Side-chain swaps in a nanobody against a DUF1905 protein

The target is a DUF1905 domain-containing protein from Aestuariimicrobium.

Target sequence: MDLQFTAEVIEWRGPAPFYYAVVPNDEADLIAEVAQSIIYWGCVPTMATIGHHTYRTAMFPKLGTYRVPIRKNVREDLGIGVGDRIEVSLFLDV

Starting nanobody, numbered sequentially along the chain: DVQLQASGGGSVQAGGSLRLSCVASQNLSNLWKVGWYRQVPGSQRERVALIIDEFPDYAGSVEGRFTISRDNAKNSIYLQMNNLKPEDSAVYYCRAGYRRDYWGQGTQVTVSS

Predicted complex (target, then binder):
Amino acid sequence: MDLQFTAEVIEWRGPAPFYYAVVPNDEADLIAEVAQSIIYWGCVPTMATIGHHTYRTAMFPKLGTYRVPIRKNVREDLGIGVGDRIEVSLFLDV
Amino acid sequence: DVQLQASGGGSVQAGGSLRLSCVASQNLSNLWKVGWYRQVPGSQRERVALIIDEFPDYAGSVEGRFTISRDNAKNSIYLQMNNLKPEDSAVYYCRAGYRRDYWGQGTQVTVSS
Repeated sequence: MDLQFTAEVIEWRGPAPFYYAVVPNDEADLIAEVAQSIIYWGCVPTMATIGHHTYRTAMFPKLGTYRVPIRKNVREDLGIGVGDRIEVSLFLDV
Repeated sequence: DVQLQASGGGSVQAGGSLRLSCVASQNLSNLWKVGWYRQVPGSQRERVALIIDEFPDYAGSVEGRFTISRDNAKNSIYLQMNNLKPEDSAVYYCRAGYRRDYWGQGTQVTVSS
């Protein structure tokens, strides 16, 4: 399954900051319908594409939607910051 | 096969801190997923914290109090546990994997009132 959407970037702070794209509710509902067959360690494996970067990651279910990790090298190369709205493409091998 | 050895458990009063360690017998950098689980007698193991790729995630009951980390150079996974509560008393198990999952033996954490 292939999805494309615009997502808001958030920061989660532990000992270091981590950045995520928040999946919109409509796309989250679609993911929830198919994700049961591919859930691993409570997360949804995906290939994420942001700009020219494509990488394997996992979506973390939070607050009724999903958080797509944004790797540090992707964020720094594209100048992505908290509150930005970015285009995200996902591939789920369902 | 990867063998995992957990340590650092012990007894502590509520509000205290502990740091758990888990040492892998082989190169940890090839293991995409690492985590900590806990179990009280009569219950199933519950997820406490994990790292997938470089991104941590926490159970709601421990978020803000516990911090998972990994040090690939030392083949080690850590759990820093702050502001401990009696309900955190359990055997803590480390877990790591890529295609196959490996479990540590467990280390006991006891938090008294």

All structures and outcomes here are computed predictions, untested by experiment.

The first design swaps F to L at position 55 and D to E at position 57, in the binder's CDR2. F55 packs against target F18, Y20, F60, P69, I70 and R71, while D57 touches target F60 and forms a salt bridge with K62. With these swaps, the binder is predicted to bind much less tightly. No reliable pose emerges, and the smaller hydrophobe and longer acid cannot be judged separately.

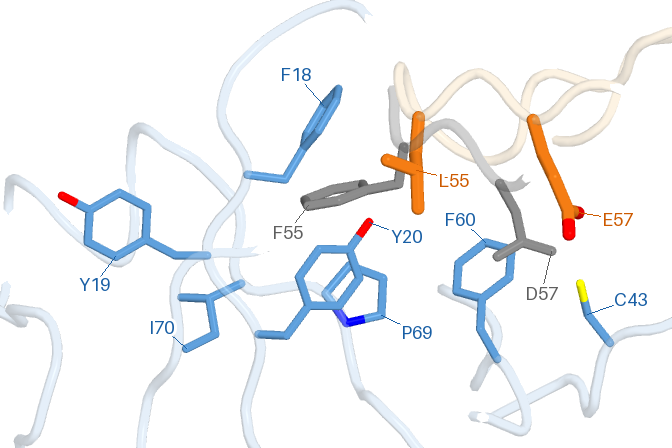
F to L at 55 and D to E at 57 near target F18, Y20 and F60, with old side chains gray, new ones orange and target residues blue. These views use one predicted model apiece and draw its polar contacts as dashes; some don't hold up in repeat predictions, and the text doesn't count them.

The next design swaps L to M at position 50 in CDR2, where leucine touches target W41. Predicted binding rises relative to the running best, still the starting nanobody. M50 reaches target C43 and F60 as well as W41, perhaps because its flexible chain suits this hydrophobic patch. The swap is kept.

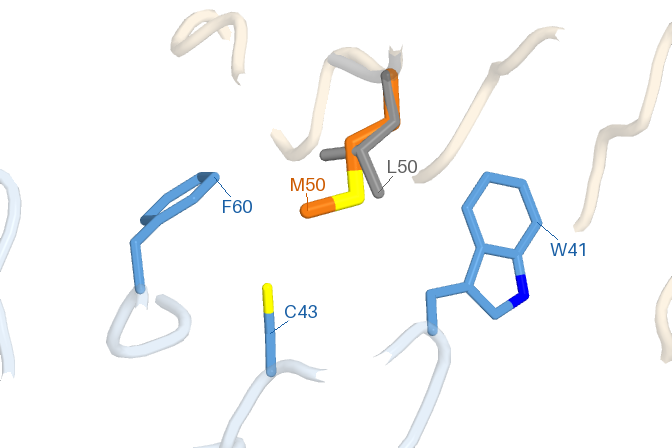
L to M at 50, with target W41, C43 and F60.

A design combines P to V at position 56, D to S at position 57 and, in CDR3, R to Y at position 95. P56 rests on target W12 and F18, D57 pairs with target K62, and R95 lies against target W41. Carrying these swaps, the binder is expected to attach far less firmly. Its placement is uncertain, and no single swap can be blamed.

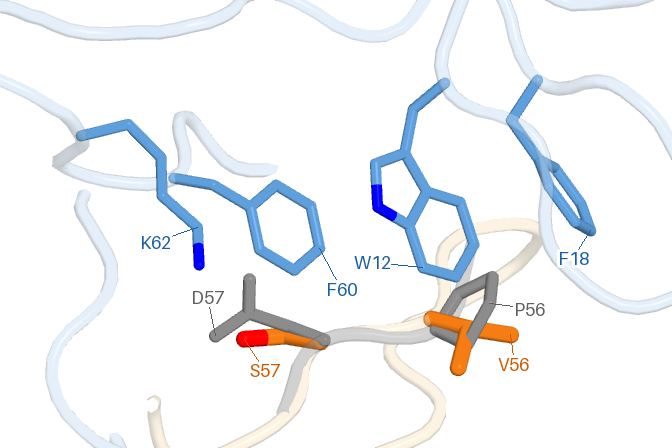
P to V at 56 and D to S at 57, overlaid on the earlier pose with target W12, F18, F60 and K62.

P to V at position 56 is then tested alone, replacing the ring that meets target W12 and F18. Against the running best, it sharply lowers predicted affinity. The pose is again unreliable. Valine is also nonpolar, so proline's restraint on the backbone may be what matters.

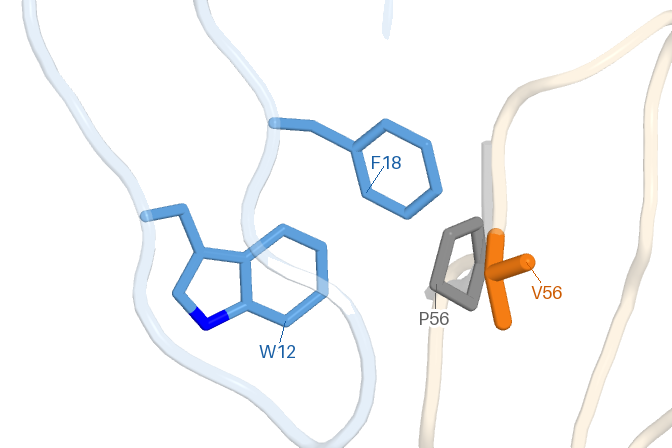
P to V at 56, with target W12 and F18.

Another design swaps P to S at position 56, at the same contact with target W12 and F18. The modelled binder holds the target much less tightly, with no dependable pose. A small polar residue apparently cannot replace the ring either.

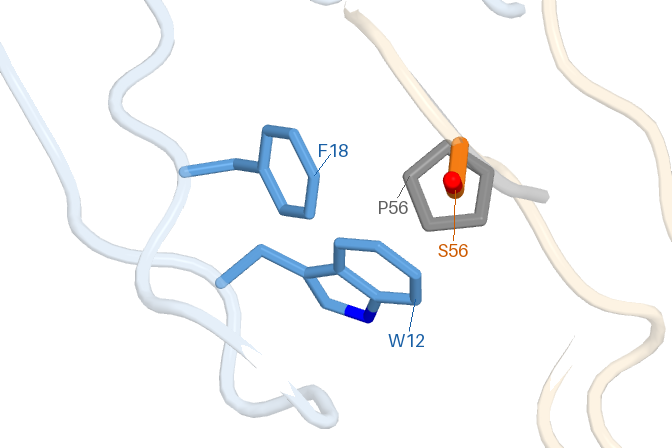
P to S at 56, with target W12 and F18.

The next design pairs K to I at position 33 in CDR1 with Y to E at position 98 in CDR3. K33 packs against target Y40 and W41, and Y98 only grazes target R56. Predicted binding goes up. I33 keeps both aromatic contacts, E98 forms a salt bridge with target R56, and binder Y37 meets target W41 as binder D101 stops packing there. Either the nonpolar packing or the charge pair could explain the gain. Both swaps carry forward.

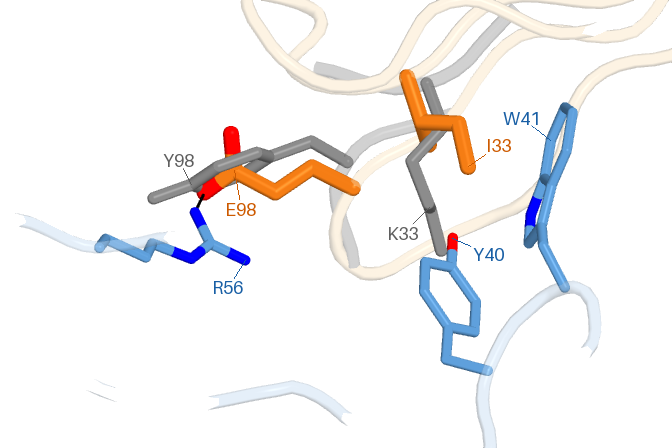
K to I at 33 and Y to E at 98, with target Y40, W41 and R56.

A CDR2 design swaps M to W at position 50, D to Y at position 53 and E to D at position 54. M50 touches target W41, C43 and F60. Both acids pair with target R71, and E54 also hydrogen bonds to the target K72 backbone. This binder is expected to attach far less firmly. No trustworthy pose results, leaving crowding and weakened charge pairing as possible causes.

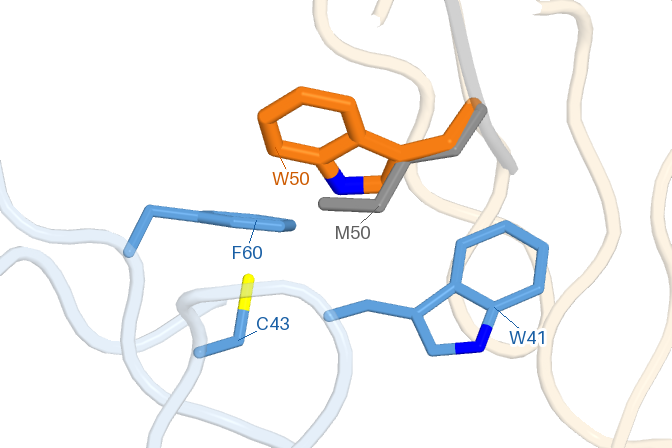
M to W at 50, with target W41, C43 and F60.

The following design swaps W to Y at position 32 in CDR1, where tryptophan packs against target R56 and T57. Relative to the running best, the swap lowers predicted affinity. Y32 still touches target R56 and hydrogen bonds to the backbone of R56 and T57, but binder D101 loses its hydrogen bond to target W41. In this setting, the new bonds may not offset the losses.

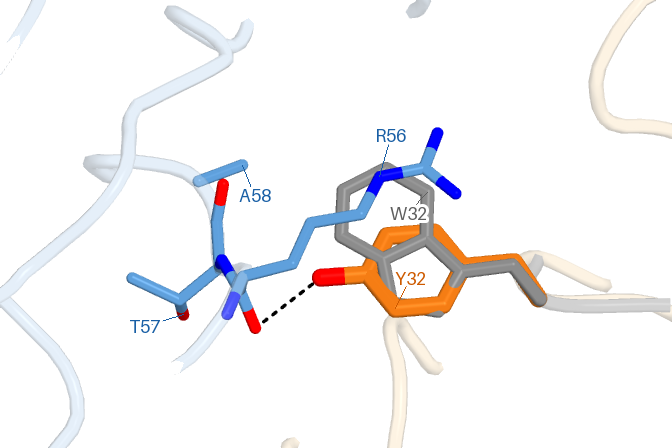
W to Y at 32, with target R56, T57 and A58.

A design combines M to L at position 50, I to V at position 52 in CDR2 and R to K at position 95. M50 contacts target W41, C43 and F60, I52 contacts target C43, A58 and F60, and R95 contacts target W41. With these swaps, the binder is predicted to bind more tightly. L50 keeps methionine's partners, so that reach does not require methionine. V52 packs on target F60, K95 stays on target W41, and binder W32 gains target Y40 and A58. The shorter side chains may let the surfaces settle together, though none is tested alone. This becomes the running best.

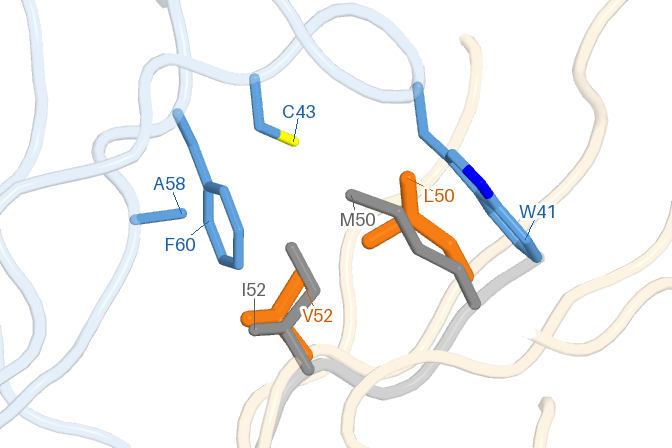
M to L at 50 and I to V at 52, with target W41, C43, A58 and F60.

The next design swaps P to N at position 56, where proline now packs against target F18. Computed binding falls steeply. N56 still touches target F18, while binder L50 loses target C43. As with valine and serine, the likely cost is the loop shape that proline enforces.

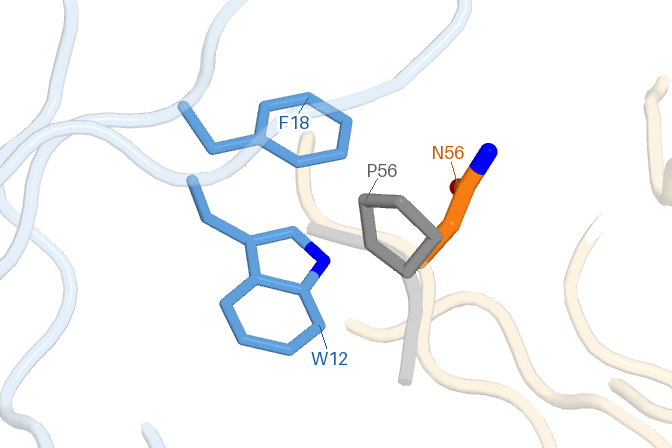
P to N at 56, with target W12 and F18.

Another design swaps G to D at position 97 in CDR3, where glycine only brushes target Y40 and W41. The binder is expected to attach much less firmly. D97 makes little contact, and binder D101 loses its hydrogen bonds to both aromatics. An added charged side chain probably disturbs the neighboring loop.

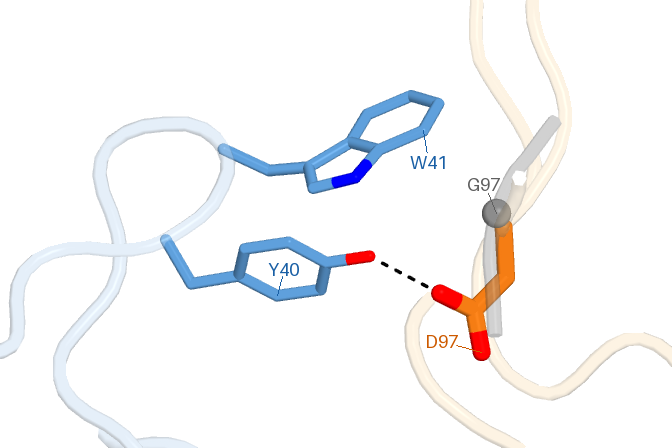
G to D at 97, with target Y40 and W41.

W to Y at position 32 returns, with tryptophan now touching target Y40, R56, T57 and A58. Against the running best, the swap raises predicted affinity. Y32 packs against target Y40, R56 and T57 and hydrogen bonds to the T57 backbone. Binder D53 gains a hydrogen bond to target T57 and packs against T57 and R71. The reversal suggests that tyrosine's value depends on the intervening swaps at 50, 52 and 95. Y32 is retained.

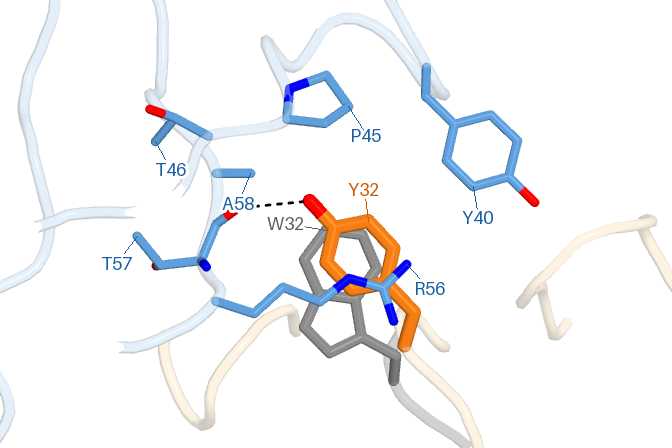
W to Y at 32, with target Y40, R56, T57 and A58.

The next design swaps D to A at position 57, where aspartate touches target F60 and pairs with K62. The binder is predicted to bind far less tightly. A57 keeps the packing but cannot form the salt bridge, and binder D53 loses target T57. The charge pair probably helps anchor CDR2.

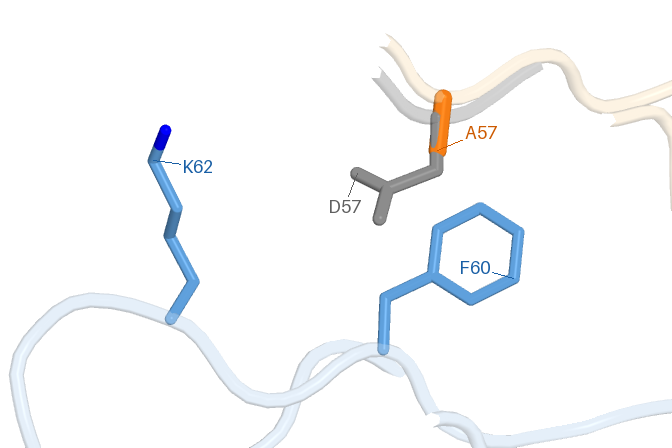
D to A at 57, with target F60 and K62.

A design swaps Y to L at position 32, replacing the ring against target Y40, R56 and T57 and its backbone hydrogen bond. Modelled binding drops sharply. L32 touches only target R56 and T57, and binder D53 loses its hold on T57. Hydrophobicity without an aromatic ring seems insufficient.

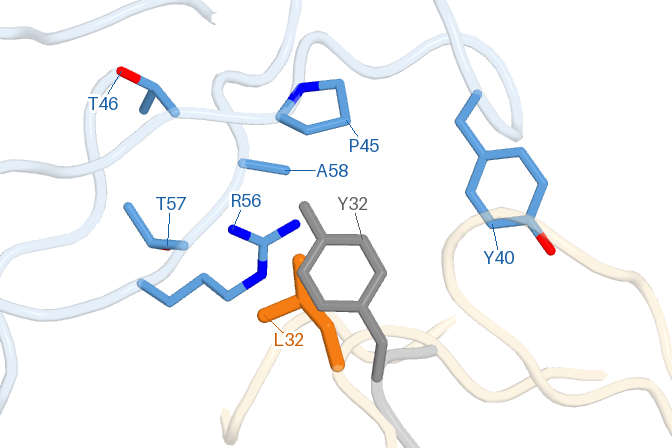
Y to L at 32, with target Y40, R56 and T57.

Another design swaps F to W at position 55, in the pocket of target F18, Y20, F60, P69, I70 and R71. Carrying it, the binder is expected to attach much less firmly. W55 keeps the same partners, so its own contacts do not explain the result. Binder D53 loses target T57, hinting that the larger ring shifts the loop.

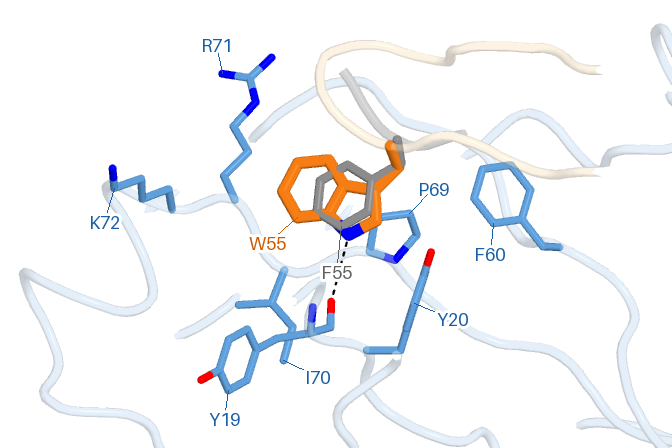
F to W at 55, with target Y20, F60, P69, I70 and R71.

The next design pairs F to T at position 55 with E to T at position 98. F55 occupies that same pocket, and E98 pairs with target R56. Together the swaps greatly lower predicted affinity. T55 loses target F18, I70 and R71, while T98 gives up the salt bridge and merely skims target Y40. An underfilled pocket and the missing charge may both contribute.

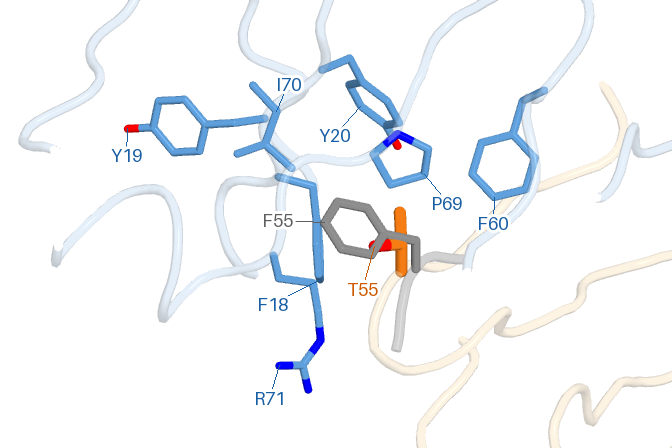
F to T at 55, with target F18, Y20, F60, P69, I70 and R71.

A design swaps Y to G at position 32, removing the side chain against target Y40, R56 and T57. The binder is predicted to bind far less tightly. G32 makes no lasting contact, and binder E98 loses its salt bridge to target R56. The ring may support neighboring contacts as well as its own.

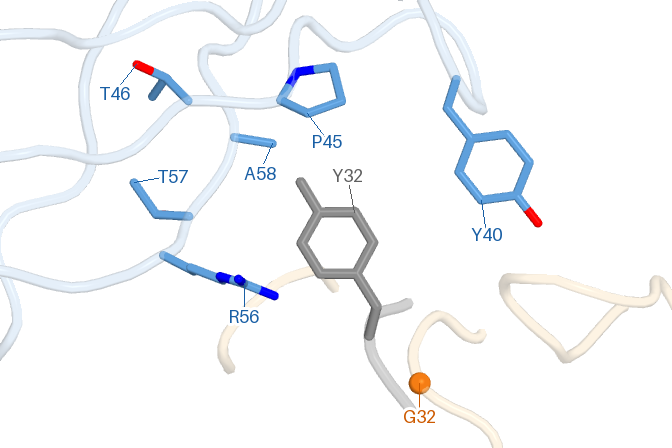
Y to G at 32, with target Y40, R56 and T57.

Another design pairs P to A at position 56 with K to R at position 95, where the old residues touch target F18 and W41, respectively. Predicted binding falls far below the running best. Both contacts persist, but binder D53 loses target T57 and its packing against R71. Earlier results make proline's loss the likelier cause, although the swaps are not separated.

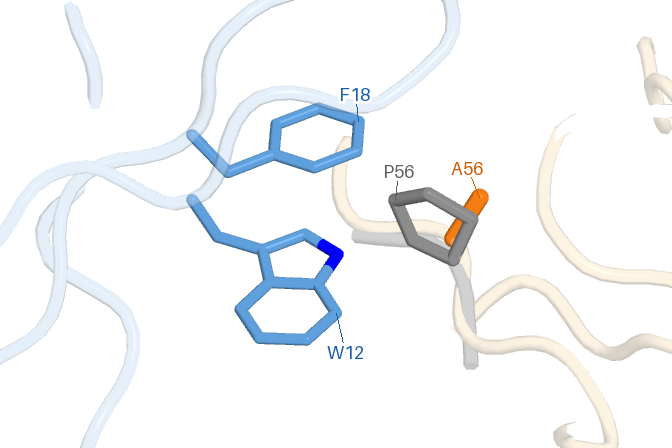
P to A at 56, with target W12 and F18.

The next design swaps I to D at position 33, L to F at position 50 and, in CDR3, R to G at position 100. I33 packs against target Y40 and W41, L50 against target W41, C43 and F60, and R100 lightly touches target Y40. This binder is expected to attach much less firmly. D33 adds a hydrogen bond to target Y40, F50 keeps leucine's partners and G100 has no stable contact. Binder Y32 loses target Y40, R56 and its backbone hydrogen bond. Charge or bulk beside the aromatics may displace it, but the cause is unresolved.

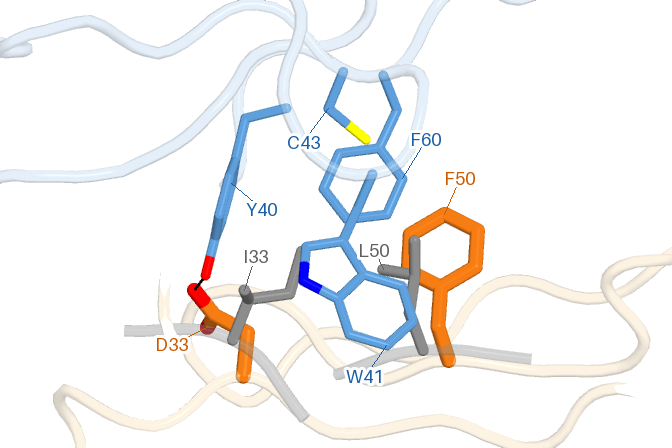
L to F at 50 and I to D at 33, with target Y40, W41, C43 and F60.

The best design overall comes from the second test of W to Y at position 32. It differs from the start by Y32, I33, V52, K95 and E98, with leucine restored at 50. It is predicted to bind far better than the starting nanobody, through a confidently modelled interface.

Final sequence: DVQLQASGGGSVQAGGSLRLSCVASQNLSNLYIVGWYRQVPGSQRERVALIVDEFPDYAGSVEGRFTISRDNAKNSIYLQMNNLKPEDSAVYYCKAGERRDYWGQGTQVTVSS

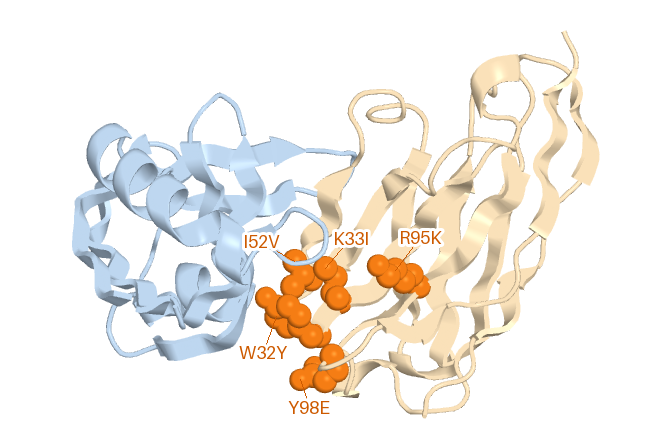
The final complex, with the target pale blue, the binder pale orange and side chains that differ from the start as orange spheres.

The predictions favor a CDR2 with F55 in the target's largely hydrophobic pocket, P56 against target F18, and compact aliphatic residues at 50 and 52 near target F60. They favor acids facing the target's basic residues: binder D53 at R71, D57 at K62 and E98 at R56. Target Y40 and W41 are served by packing from binder I33 and hydrogen bonds from D101, with binder K95 also against W41. Binder position 32 needs an aromatic ring, with tyrosine preferred only alongside L50, V52 and K95. The predictions argue against replacing P56, resizing F55, removing the charge at 57, putting an acid at 97 or dropping the ring at 32. Bulky aromatics at 50 also look unpromising, though they appear only in combined swaps.